# Substitutions in an antibody against CutA

The target was the divalent-cation tolerance protein CutA from a Spirochaetaceae bacterium: MTSQPAVAITTSDPQRAPELARSIVGAGLAACVQLIPQIRSFYIWEGAVQDDAETLLLIKTDMALRDRLIGHITTVHSYDVPELVFLNIDDGLPAYLDWITTVLDIAEA

The starting design was an antibody Fv: VH: DVQLQESGPSLVKPSQTLSLTCSVTGDSIEWKHWSWIRKFPGNRLEYMGYVFSEDFLFYNPSLKSRISITRDTSKNQYYLDLNSVTTEDTATYYCANLQLKYWGQGTLVTVSA VL: DIVLTQSPATLSVTPGNSVSLSCRASQSINKYLHWYQQKSHESPRLLIKFASKLESGIPSRFSGSGSGTDFTLSINSVETEDFGMYFCQQDKTELYTFGGGTKLEIK

Co-folded model of the target and the binder:
């Protein structure tokens, strides 16, 4: 299984975000989930620019878990089509990247 | 180590609710996902769903109108309720973790008049 | 639903010989395929995860391969303790599905 560390990005309403983060980590789908509260999302909806308060989730994961993470989020997320994008981690502190891979395999030990 | 044990009645009448308990020892059920699976006569396995919390759960669509999976963290137990059972629900029922690594020993439930 | 088809349904083997069991998915499941052993009156035991990763504590005579739709579990030099049922399972989606099983029995 070829490892490719990644950051997945999604958003959630503020009340659900902590439990969503716990669910993702508890399912073994992320080494770490960081919450950035009180973001403002600007987008066009029905012809008007919206300004919504949300919480951003930065999900430290691996592309080997991509489909499982997508399936999990679409199952438990409150939005019909949640924001969910993946950014490959092209480089980083080697020990940190190894930690991501190791943590995702923690159930092995 | 994590251990799971199913308990509940071995015989249920048609149209009643099948109710099972999974007792978990060696780890807390909180902040983890817990599954129910069943095995029909003839070795067909069916995933029934999981619970993480009241708001974070999944049910097999084929069972969605009849199934409920709940938990009680103070007892370290989680539960299966399957309503309106028929003889087609006769199976061995297993509790397991999300990754299906740790399984209970299974309990046979027969649905018969 | 993602259908997993296992073959053969029954496989008779003399201890010491090697065997391969097949699991085919109705659509690509990448490497989200896991293998289980279930002996009579026991719970399923996880052997291989993500198509090829050997679970801790499982003998190295077990190995798995494949990706996409075609997967193989191999047992090198079958031992008497290996007889029983073998199932594949996918978790690409939240609706996990299982193959129909292969019974490995002594010849």

Numbering is sequential along each chain. Residues marked heavy or light belong to the antibody, and all others to the target. Every structure and binding outcome here was computed, not measured.

The site spanned two helical stretches, R16 to A27 and R66 to V76, and nearby loops. The heavy chain lay mainly along the first and reached T75 and V76. The light chain met A64 to T75, along with M1 and D105. Each variant was compared with the incumbent, the best design so far.

## Light S56I

According to the prediction, the light S56I variant bound no differently from the starting design. Neither serine nor isoleucine at this CDR-L2 position made lasting contact with the target, so the added hydrophobic bulk apparently had nothing to cover.

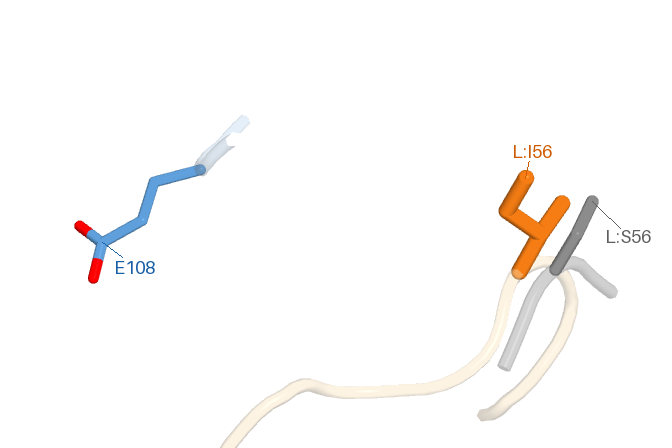
Light S56I is shown with target E108, the old side chain in gray, the new in orange and the target in blue. Dashes in these pictures mark polar contacts in a single prediction; some don't hold up in repeat predictions, and the text doesn't count them.

## Heavy F56L

With heavy F56L present, the antibody's predicted hold loosened. In CDR-H2, the phenylalanine had lain against R16, E19, L20, S23 and V76, whereas leucine reached only E19 and V76. Heavy Q99 also lost its hydrogen bond to the A27 backbone. Leucine was probably too small to replace a ring bridging both helices.

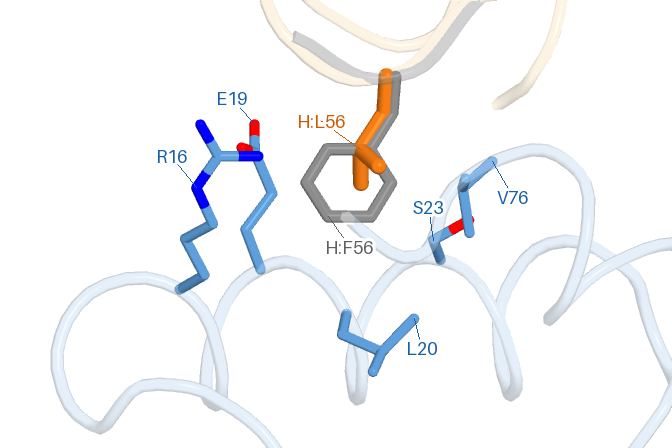
Heavy F56L is shown with target R16, E19, L20, S23 and V76.

## Light S56G

The light S56G variant and the incumbent were predicted to bind about equally. Glycine, like serine and isoleucine, formed no persistent contact, suggesting that this position lay outside the working interface.

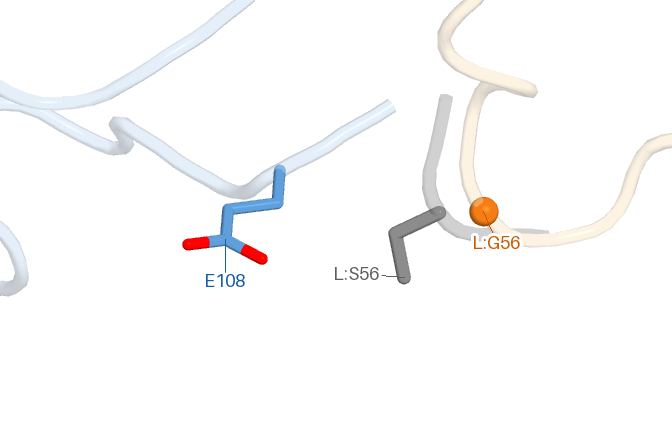
Light S56G is shown with target E108.

## Heavy L98V

Calculations indicated that heavy L98V disfavored complex formation. The CDR-H3 leucine had rested on A27, which the shorter valine only grazed. Alanine offers just a methyl group, so its partner probably had to supply the reach.

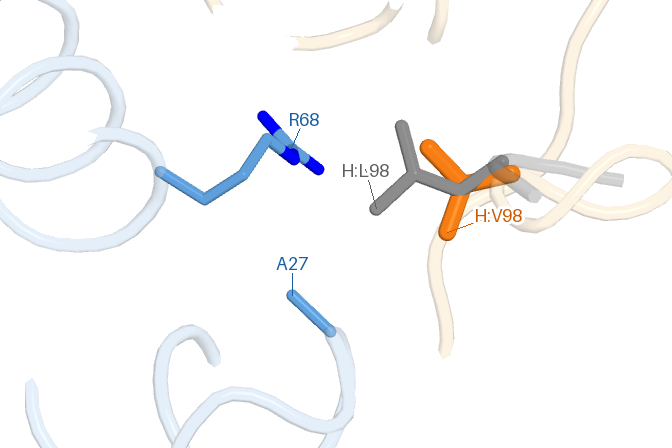
Heavy L98V is shown with target A27 and R68.

## Light F50Q

Relative to the incumbent, light F50Q gave a roughly equivalent binder in the model. This CDR-L2 position exchanged packing against M1 and L65 for a hydrogen bond to the D105 backbone. Heavy H33 also gained contact with G26, and light E94 a hydrogen bond to H72. These gains may have offset the ring's loss, or the ring may have contributed little.

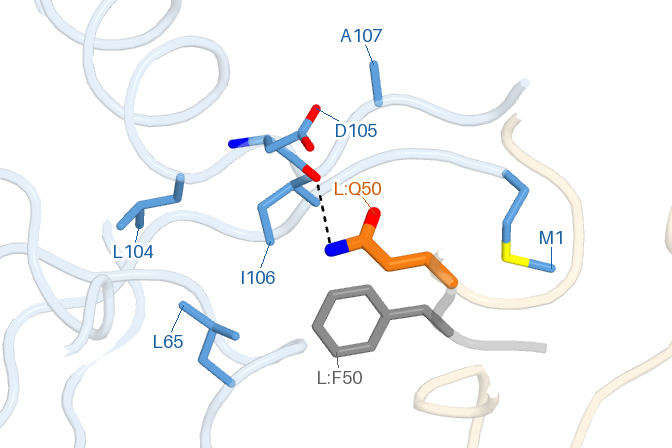
Light F50Q is shown with target M1, L65 and L104 to A107.

## Light K31S

The prediction placed the light K31S variant level with the incumbent. Both side chains merely brushed M1 from CDR-L1, so the lysine seemed dispensable. Light Y32 lost its packing against L65, and light E55 approached the similarly charged D105, without evident net cost.

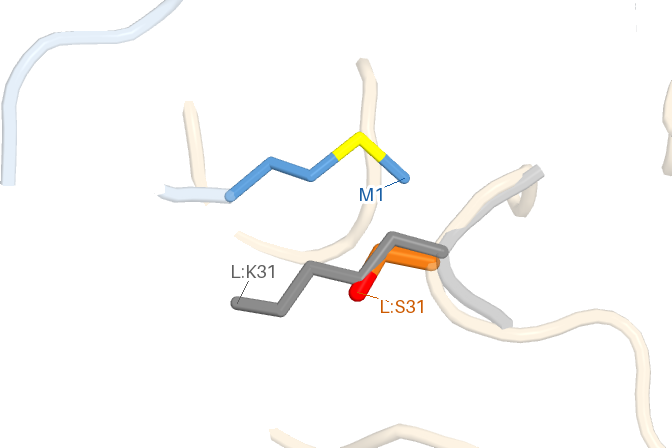
Light K31S is shown with target M1.

## Light F50V

With light F50V, the modelled grip held. Valine gave up M1 and L65 and found no stable replacement. Hydrogen bonds from heavy Q99 to the A27 backbone and from light Y32 to the R66 and D67 backbone also disappeared. The contacts did not explain this tolerance, but both substitutions at light position 50 suggested that its ring was optional.

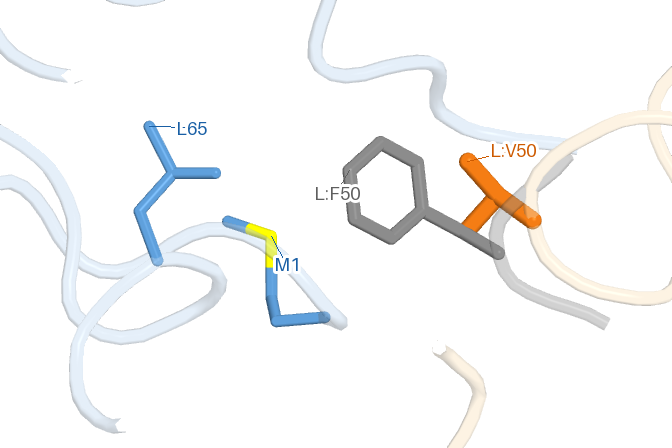
Light F50V is shown with target M1 and L65.

## Heavy S53N

Set side by side, the heavy S53N variant and the incumbent had similar predicted affinity. Asparagine preserved the hydrogen bond that serine had made from CDR-H2 to E19, consistent with either a hydroxyl or an amide serving as donor to the carboxylate.

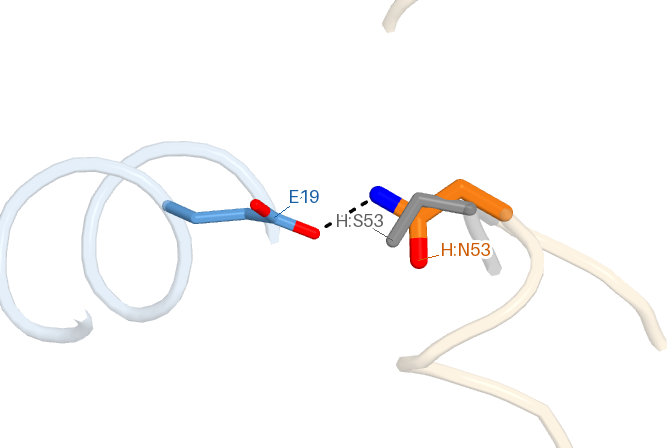
Heavy S53N is shown with target E19.

## Light Y32R

Light Y32R was calculated to disfavor complex formation strongly. The CDR-L1 tyrosine had nestled against A64, L65, D67 and R68 while hydrogen-bonding to the backbone of A64, R66 and D67. The variant yielded no reliable bound structure, leaving the cause uncertain. Flexible arginine may have lacked the ring's fit while bringing positive charge near R68.

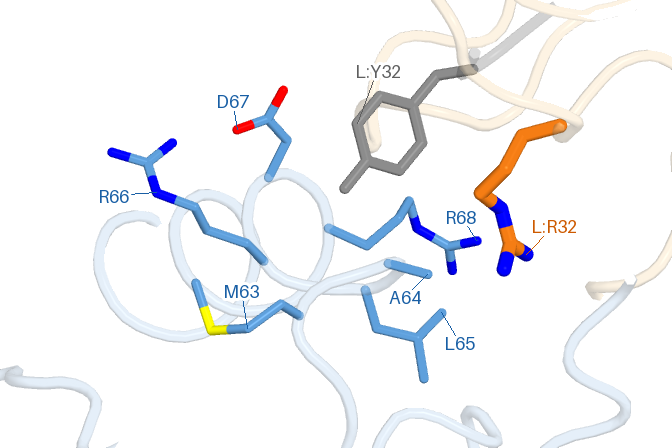
Light Y32R is shown with target M63 to R68.

## Heavy L98D

Heavy L98D made the antibody a far poorer predicted binder than the incumbent. Its placement on the target could not be modelled with confidence. Aspartate is shorter than leucine and costly to strip of water, which plausibly made it a poor partner for the methyl group of A27.

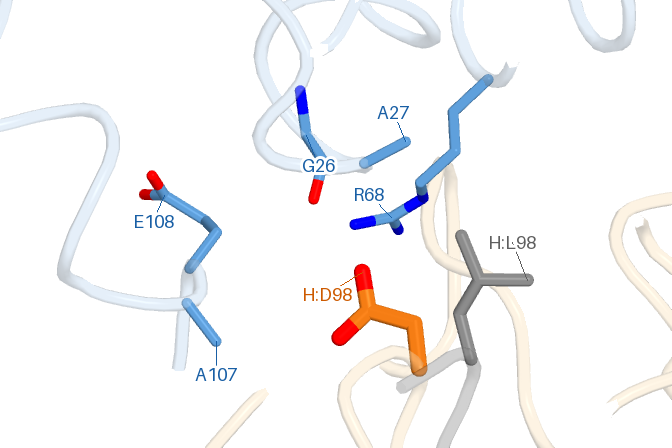
Heavy L98D is shown with target G26, A27, R68, A107 and E108.

## Light K92R

According to the prediction, the light K92R variant bound better than the incumbent. In CDR-L3, lysine had simply lain against D67, whereas arginine kept that contact and added a salt bridge. Its longer reach and broad guanidinium group probably suited the carboxylate, outweighing a new approach of light E55 to the like charge of D105. This variant became the incumbent.

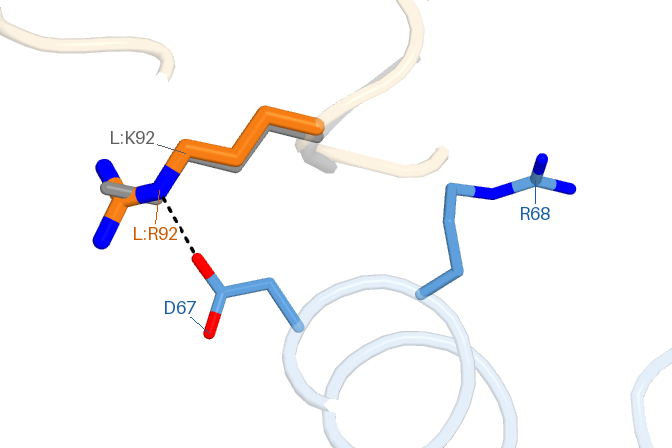
Light K92R is shown with target D67 and R68.

## Heavy L98G

Once heavy L98G was added to the new incumbent, the computed hold weakened. Without a side chain, the position no longer maintained contact with A27. Together with valine and aspartate, glycine pointed to a need for leucine's nonpolar reach.

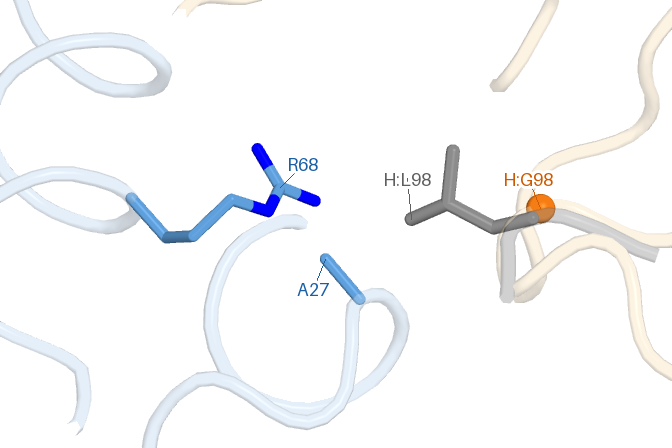
Heavy L98G is shown with target A27 and R68.

## Heavy F56V

Of the heavy F56V variant and the incumbent, the variant was predicted to bind far more weakly. Like leucine, valine retained E19 and V76 but lost R16, L20 and S23. The backbone of light D91 also lost a hydrogen bond to R68. Both substitutions suggested that a small aliphatic group could not cover this broad patch.

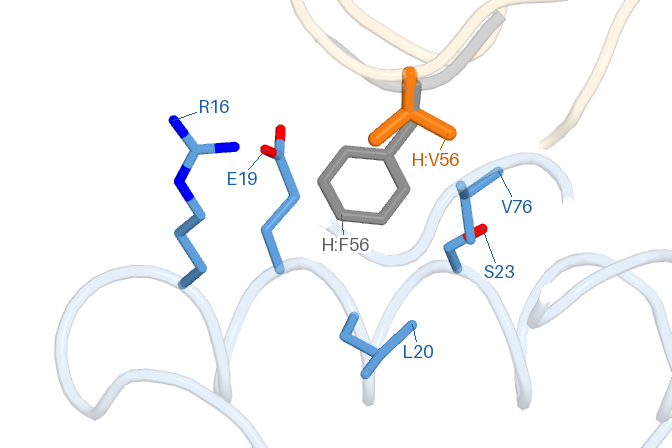
Heavy F56V is shown with target R16, E19, L20, S23 and V76.

## Light E94Y

Calculations indicated that light E94Y favored complex formation. The CDR-L3 glutamate had lain against G71, H72 and T75. Tyrosine released G71, packed against H72 and T75, and hydrogen-bonded to H72. Meanwhile heavy H33 lost its packing on H72, light N30 its hydrogen bond to D67, and light K31 its contact with M1. A neutral ring probably suited this mildly polar helix face better than a carboxylate did. The variant, which retained light R92, became the incumbent.

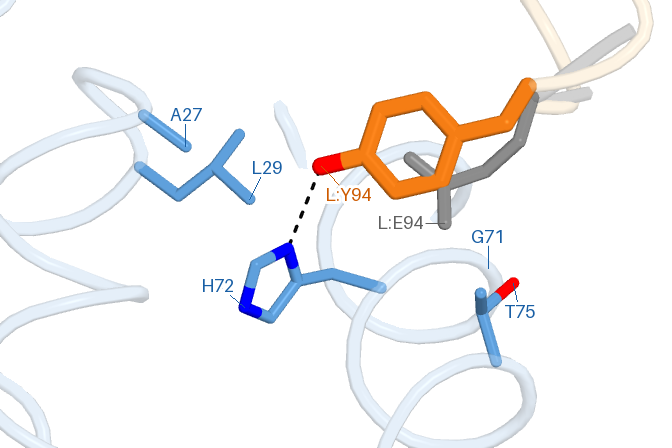
Light E94Y is shown with target A27, L29, G71, H72 and T75.

## Light Y94S

Relative to that incumbent, light Y94S gave a poorer predicted binder. Serine touched T75 and hydrogen-bonded to it and to the G71 backbone, but lost H72, against which heavy H33 packed again. Hydrogen bonding alone apparently could not replace the ring's coverage, and tyrosine was kept.

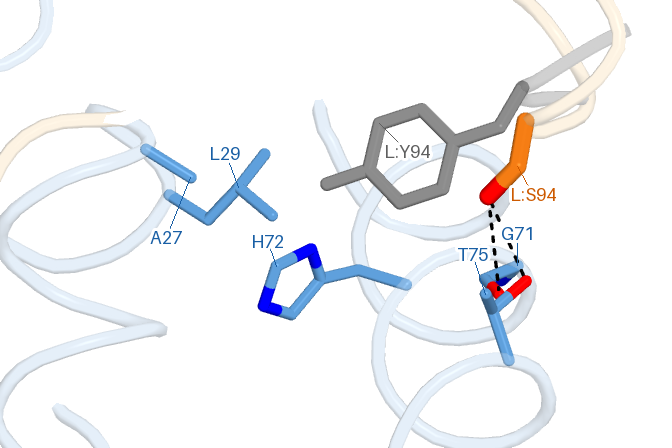
Light Y94S is shown with target A27, L29, G71, H72 and T75.

## The resulting design

The best design carried light K92R and light E94Y: VH: DVQLQESGPSLVKPSQTLSLTCSVTGDSIEWKHWSWIRKFPGNRLEYMGYVFSEDFLFYNPSLKSRISITRDTSKNQYYLDLNSVTTEDTATYYCANLQLKYWGQGTLVTVSA VL: DIVLTQSPATLSVTPGNSVSLSCRASQSINKYLHWYQQKSHESPRLLIKFASKLESGIPSRFSGSGSGTDFTLSINSVETEDFGMYFCQQDRTYLYTFGGGTKLEIK

It was predicted to bind far better than the starting design, with moderate confidence in the modelled interface.

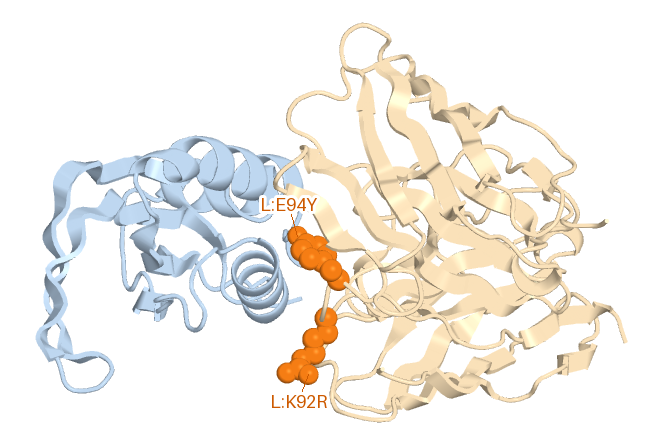
The final complex is shown with the target in pale blue, the antibody in pale orange and the substituted side chains as orange spheres.

## What CutA asked of a binder

The predictions favored aromatic side chains at three places: phenylalanine at heavy 56, spanning the R16 to S23 helix and V76; tyrosine at light 32, against A64 to R68; and tyrosine at light 94, on H72 and T75. They also favored leucine at heavy 98, long enough to reach A27, and arginine at light 92, paired with D67 beside the salt bridge from light D91 to R68.

Heavy 53 accepted either serine or asparagine as a partner for E19, and light 31, 50 and 56 tolerated the substitutions tried. The changes to avoid, by these predictions, were shrinking heavy 56, heavy 98 or light 94, placing aspartate against A27, and replacing light Y32 with arginine.